# Substitutions in a nanobody designed against a DUF3783 domain-containing protein

Target, a DUF3783 domain-containing protein from Eubacteriales: MREMVLYYNTVQNPNVAKLKGVLVRMGVRIKNITPEQVTQTVGYLAGIEGYPESEIPEVLPVIEEEMLVMRGFTSRRMDELLMNLRKAGVPKIALKAVVTESNCGWSFYHLYEEIREEHKKMSL

Starting nanobody (the binder, numbered sequentially): EVQLVESGGGLVQPGGSLRLSCTTSTSNSIVLVMGWYRQAPGKQRELVASISNRGDTYYADSMKGRFTISRDNARNTVFLEMNNLTTEDTAVYYCNALVILPSGSLQDYWGQGTQVTVSS

This is the structural model for those sequences.
Amino acid sequence: MREMVLYYNTVQNPNVAKLKGVLVRMGVRIKNITPEQVTQTVGYLAGIEGYPESEIPEVLPVIEEEMLVMRGFTSRRMDELLMNLRKAGVPKIALKAVVTESNCGWSFYHLYEEIREEHKKMSL
Amino acid sequence: EVQLVESGGGLVQPGGSLRLSCTTSTSNSIVLVMGWYRQAPGKQRELVASISNRGDTYYADSMKGRFTISRDNARNTVFLEMNNLTTEDTAVYYCNALVILPSGSLQDYWGQGTQVTVSS
Repeated sequence: MREMVLYYNTVQNPNVAKLKGVLVRMGVRIKNITPEQVTQTVGYLAGIEGYPESEIPEVLPVIEEEMLVMRGFTSRRMDELLMNLRKAGVPKIALKAVVTESNCGWSFYHLYEEIREEHKKMSL
Repeated sequence: EVQLVESGGGLVQPGGSLRLSCTTSTSNSIVLVMGWYRQAPGKQRELVASISNRGDTYYADSMKGRFTISRDNARNTVFLEMNNLTTEDTAVYYCNALVILPSGSLQDYWGQGTQVTVSS
């Protein structure tokens, strides 16, 4: 699978259309992640072979923050995406990540917890 | 752990030039983009220029032609050459690095800032 963004957002956000417009113009595939999918692995959500769908637990943890996760980007393409979002007037998304071999097996919620904690350390 | 150390600020007359530098240290992370932001009193922090690890540059429209960003990957250092300075360039200049952490997280790191004062 080539360039893809896993995008999570449950809050009405007037900038979502601008963000998705940038992704479409760049030829980037968009996977919208729903609250019911947060316990799935990053690899499954990104469509990576070898990561089967997980059973959905009866009690789901909640993500209340916007997340943007990039798969298949080069450094140049990541920089181009971020620059194009800025030019389009899209506010900086605090929780951003790339798909890695090490995080493919993590649940999306686990990834959220890791990047939120890392982002929080930058604020202290 | 990522640390940024800026230098090169100071007092200069209008029309003058300054060169800012910033050195990044890290052990387990990829420094994707480095750049410079500035913040004047009572204003919001604004992007001045950025440069990717491959050398691709971006400049805010108001800085084009006067400012040059460059990067020395061997020394993990980014530079901002500022020419034809005016009093409107007076601000604290912050080095910024966008870093990919081992978790895959993209995080911004900031220097403490260096004061640039342009006074007649």

All structures and statements about binding here come from computation, not experiment.

Round 1. With p.Asp56Gly and p.Ser103Arg, predicted affinity was lower. In CDR3, Ser103 had hydrogen-bonded to target Glu118, whereas arginine formed a salt bridge with target Glu114. CDR2 position 56 was peripheral before and after. Neither substitution could be singled out.

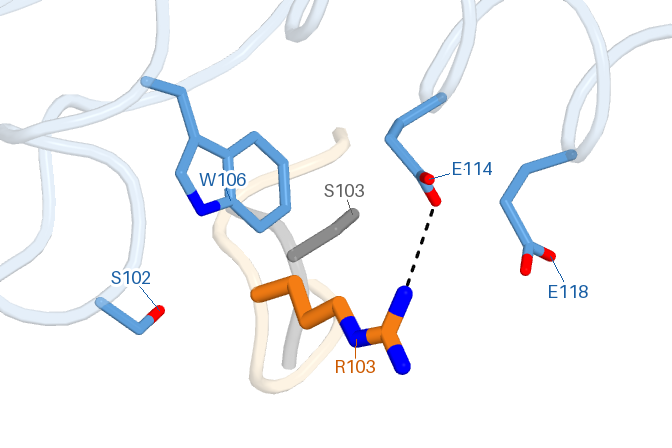
p.Ser103Arg (old side chain gray, new orange) with target Trp106, Glu114 and Glu118 (blue). The close-ups each come from a single predicted structure, whose polar contacts are dashed; the text counts only contacts that most of the models share.

Round 2. On its own, p.Gly104Thr lowered predicted affinity. Threonine kept this CDR3 position's backbone hydrogen bond with target Val98 and reached target Thr100 and Asn103. However, the pose shifted and binder Ser103 lost its backbone bond to target Asn103, suggesting little room for a side chain.

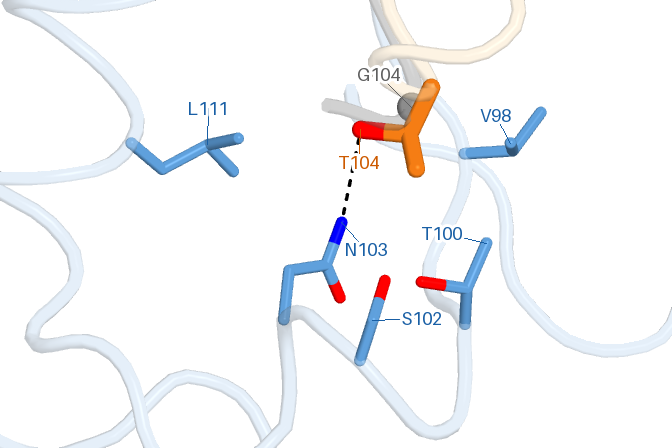
p.Gly104Thr with target Val98, Thr100 and Asn103.

Round 3. Combining p.Asp56Trp, p.Tyr58Thr and p.Gly104Tyr gave much lower predicted affinity. No reliable pose emerged, so new contacts could not be read. Crowding at binder position 104 was plausible, as was losing the packing of CDR2 Tyr58 against target Met83 and Lys87.

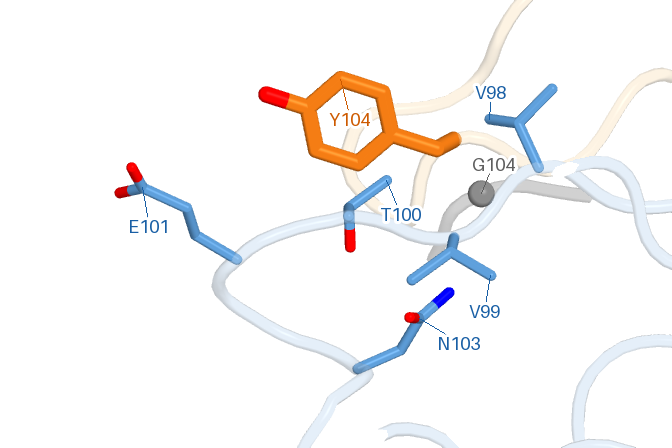
p.Gly104Tyr, overlaid on the earlier pose, with target Val98, Thr100 and Asn103.

Round 4. Predicted affinity was higher with p.Ser52Asp and p.Gln107Pro, and this design became the running best. In CDR2, Asp52 added packing against target Met83 but sat near the like-charged target Asp79. In CDR3, proline gave up glutamine's contacts with target Ile115, Glu118 and His119, keeping Met122. These contacts did not readily explain the gain, although binder Val33 acquired a backbone hydrogen bond to target Asp79.

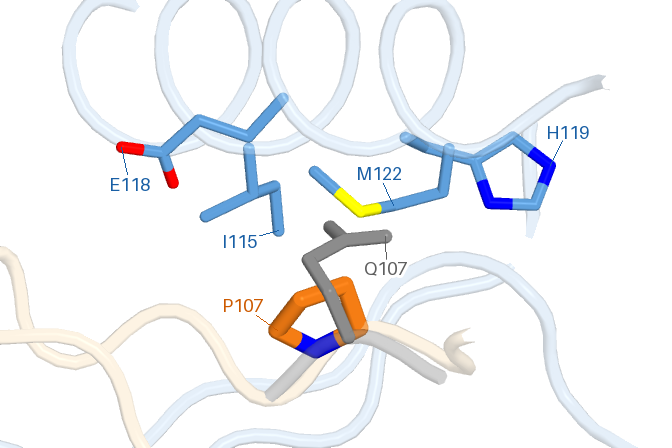
p.Gln107Pro with target Ile115, Glu118, His119 and Met122.

Round 5. The pair p.Leu32Asn and p.Asp56Glu left predicted affinity far lower. CDR1 Leu32 had lain against target Ser75, Met78, Asp79 and Leu82; asparagine instead hydrogen-bonded to Ser75 and Asp79. Glu56 lacked the salt bridge that Asp56 had by then formed with target Lys87. Losing either nonpolar cover or the charge pair could have been responsible.

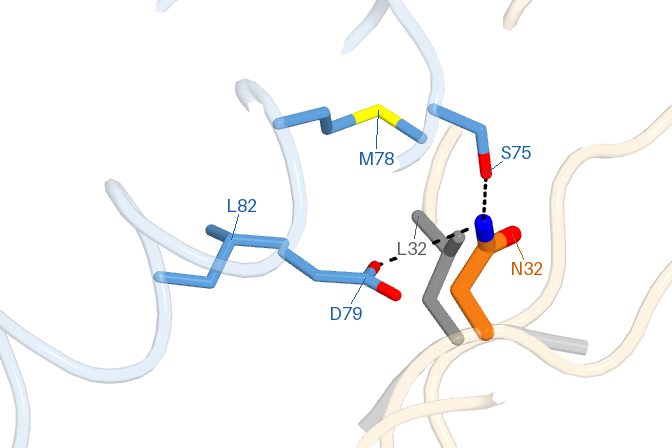
p.Leu32Asn with target Ser75, Met78, Asp79 and Leu82.

Round 6. Much lower predicted affinity followed p.Ser50Asp, p.Leu98Tyr and p.Leu101Phe. CDR2 Ser50 had hydrogen-bonded to target Arg86, whereas aspartate lay near target Asp79, where repulsion was plausible. The larger CDR3 aromatics found no new partners, with Tyr98 still against target Leu82 and Phe101 against target Glu118.

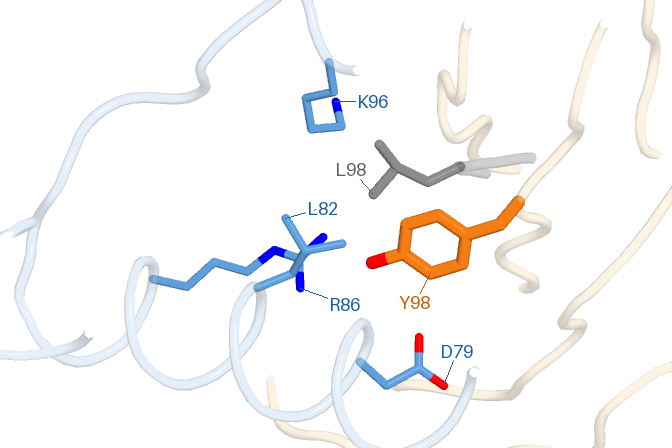
p.Leu98Tyr with target Asp79, Leu82, Arg86 and Lys96.

Round 7. After p.Tyr109Phe, predicted affinity was essentially unchanged, and the substitution was not kept. Both CDR3 rings rested against target Met122, so the hydroxyl appeared dispensable.

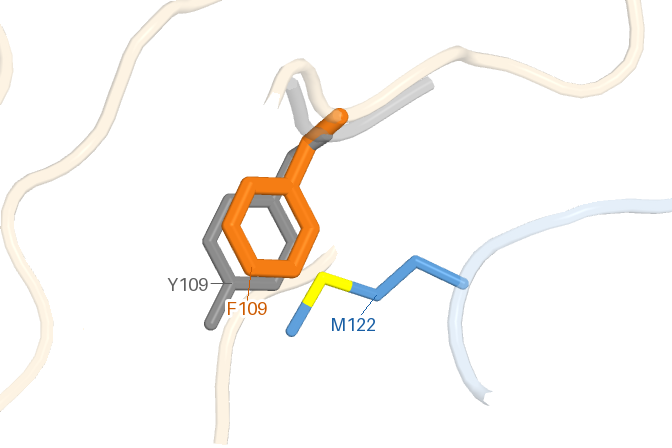
p.Tyr109Phe with target Met122.

Round 8. The CDR1 substitution p.Val33Ile gave higher predicted affinity and joined the running best. Like valine, isoleucine made a backbone hydrogen bond to target Asp79 and packed against target Leu82 and Met83, though it no longer packed against Asp79. Its extra carbon may have suited this nonpolar helix surface. Binder Arg54 also ceased to lie near the like-charged target Arg76.

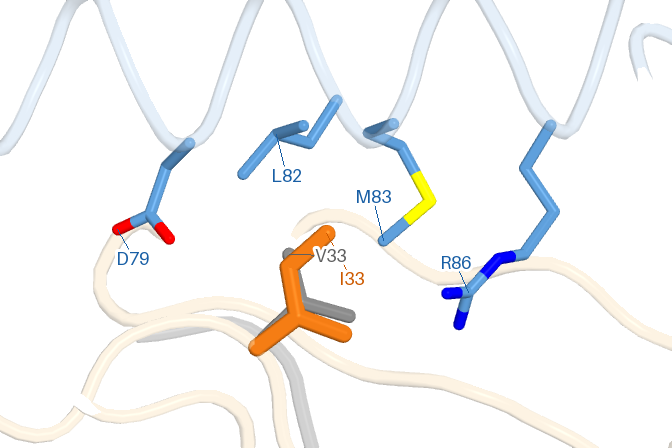
p.Val33Ile with target Asp79, Leu82 and Met83.

Round 9. Together, p.Ser103Thr, p.Gly104Ala and p.Ser105Ala lowered predicted affinity sharply. Thr103 lost serine's backbone hydrogen bond to target Asn103. Ala104 kept the backbone pairing with target Val98 and added packing there, while Ala105 stayed against target Ile115 and Glu118. As in round 2, added bulk may have disturbed this stretch of CDR3.

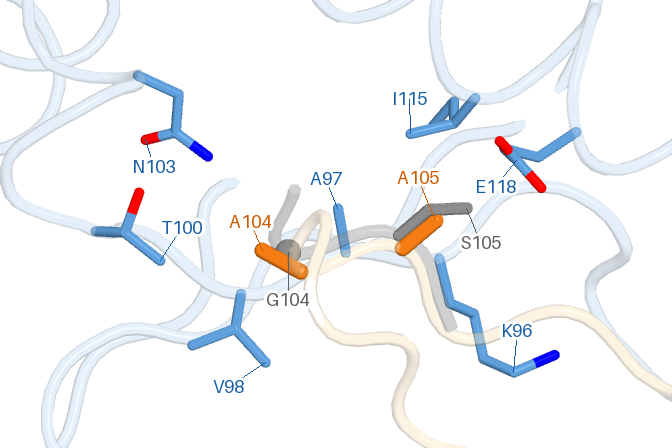
p.Ser105Ala and p.Gly104Ala with target Val98, Asn103, Ile115 and Glu118.

Round 10. Made alone, p.Ser105Ala left predicted affinity about level and was not carried forward. Alanine retained serine's packing against target Ile115 but not Glu118. This pointed to binder positions 103 and 104 as the likelier source of the preceding loss.

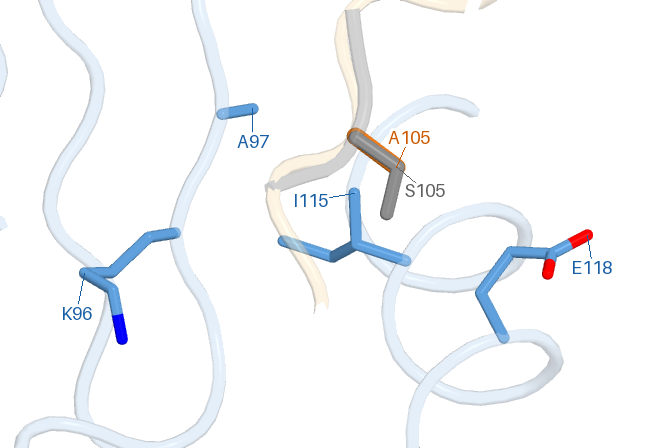
p.Ser105Ala with target Ile115 and Glu118.

Round 11. Predicted affinity was far lower with p.Leu98Trp and p.Leu106Tyr, both in CDR3. Trp98 kept leucine's partners, target Leu82 and Lys96. Tyr106 preserved the backbone pairing with target Lys96 and reached target Met70, Met78, Leu82 and Ala97. Yet the pose shifted and binder Ile33 lost its hold on target Leu82 and its bond to Asp79, suggesting that the rings pushed the binder out of place.

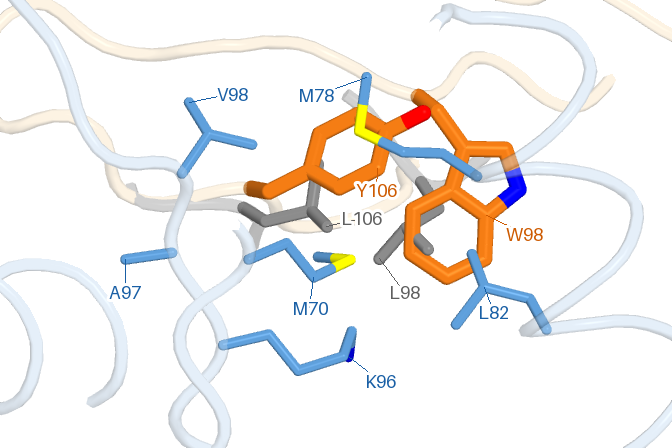
p.Leu106Tyr and p.Leu98Trp with target Met70, Met78, Leu82 and Lys96.

Round 12. By itself, p.Tyr58Arg gave much lower predicted affinity. Tyrosine had packed against target Arg86 and Lys87. In a shifted pose, arginine formed salt bridges with target Asp79 and Glu80 but approached the like-charged Arg76, and binder Ile33 lost the same contacts as in round 11. The new charge pairs apparently did not offset these costs.

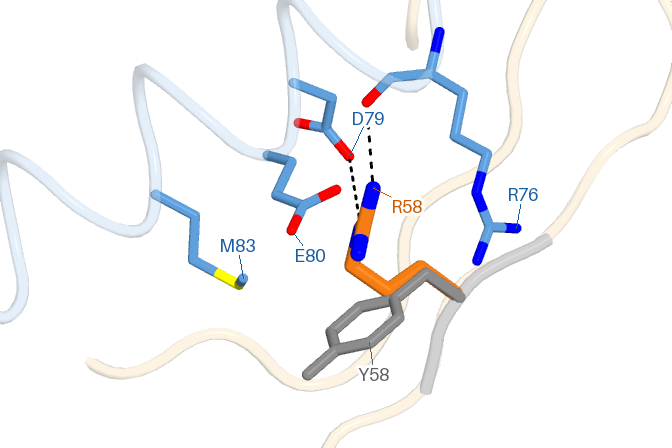
p.Tyr58Arg with target Arg76, Asp79, Glu80 and Met83, the old binder overlaid on the new pose.

Round 13. When p.Tyr58Arg was accompanied by p.Val99Leu and p.Ile100Gln, predicted affinity was higher, and all three entered the running best. The pose shifted, with Arg58 making the same salt bridges plus a hydrogen bond to the backbone of target Arg76. In CDR3, Leu99 only grazed target Met122, and Gln100 gave up isoleucine's packing against target Met78 and Val98. Framework Val2 and Tyr37 gained contacts with target Met122 and Arg86, respectively. Given round 12, one or both CDR3 substitutions mattered, perhaps by letting the binder settle into the new pose.

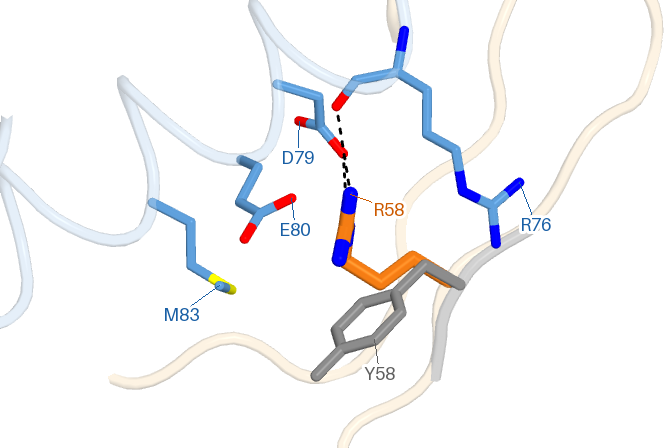
p.Tyr58Arg with target Arg76, Asp79, Glu80 and Met83, the old binder overlaid on the new pose.

Round 14. With p.Asp108Val, predicted affinity was markedly lower. CDR3 Asp108 had formed salt bridges with target Arg86 and Lys96 and a backbone hydrogen bond to target Lys92. Valine kept none of these, suggesting that this basic patch needed a negative partner.

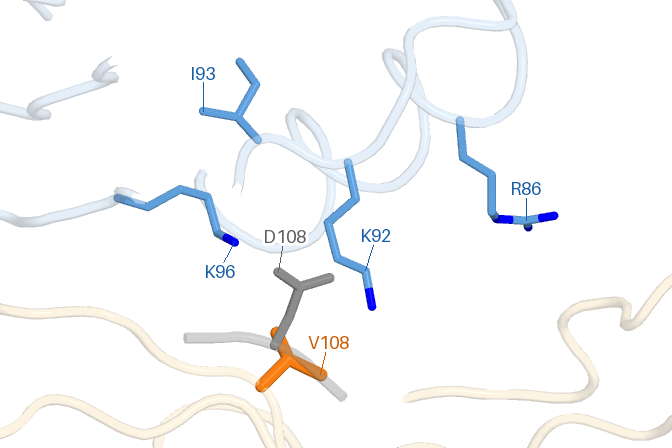
p.Asp108Val with target Arg86, Lys92 and Lys96.

Round 15. The CDR3 set p.Leu106Glu, p.Asp108Ser and p.Tyr109Trp also gave far lower predicted affinity. Leu106 had packed against target Met70, Met78, Lys96, Ala97 and Val98; in a shifted pose, glutamate retained only Met78 and lost the backbone pairing with Lys96. Ser108 lacked the salt bridges, and Trp109 scarcely reached target Met122. Charge in a nonpolar site and removal of the aspartate probably both contributed.

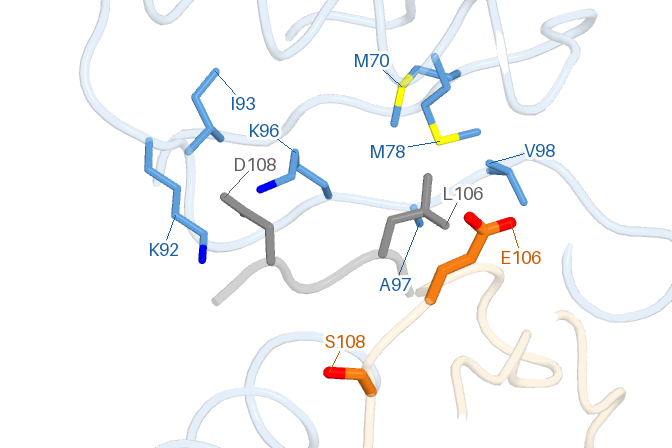
p.Leu106Glu and p.Asp108Ser with target Met70, Met78, Lys92 and Lys96.

The best design overall came from round 13 and carried p.Val33Ile, p.Ser52Asp, p.Tyr58Arg, p.Val99Leu, p.Ile100Gln and p.Gln107Pro. Its interface was modelled with confidence, and its predicted affinity was much higher than at the start.

Final nanobody: EVQLVESGGGLVQPGGSLRLSCTTSTSNSIVLIMGWYRQAPGKQRELVASIDNRGDTRYADSMKGRFTISRDNARNTVFLEMNNLTTEDTAVYYCNALLQLPSGSLPDYWGQGTQVTVSS

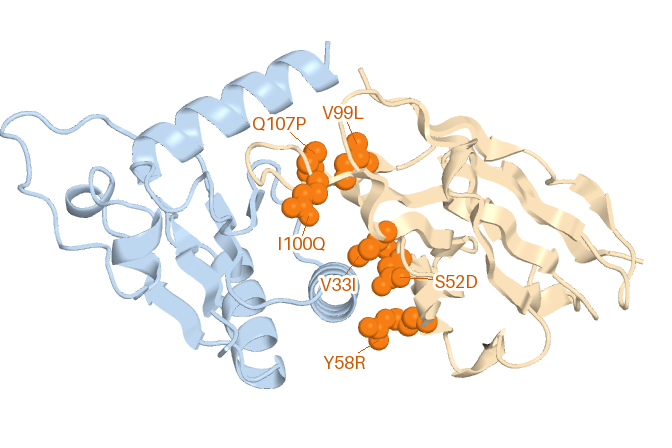
The final complex, with the target pale blue, the binder pale orange and substituted side chains as orange spheres.

Against this target, the predictions favored a CDR3 paired through its backbone with target Lys96 and Val98. On the binder, this went with serine at 103, glycine at 104, leucine at 106 against the nonpolar patch around target Met70 and Met78, and aspartate at 108 facing target Arg86 and Lys96. Along the target helix from Ser75 to Met83, they favored aliphatic binder residues at 32, 33 and 98. Binder Arg58, facing target Asp79 and Glu80, was favored only alongside the changes at 99 and 100. Alanine at 105 and phenylalanine at 109 were tolerated. The clearest things to avoid were a side chain at 104 and loss of the charge at 108. Aromatics at 98 or 106, asparagine at 32 and acidic residues at 50 or 106 were also disfavored, though seen only in combinations.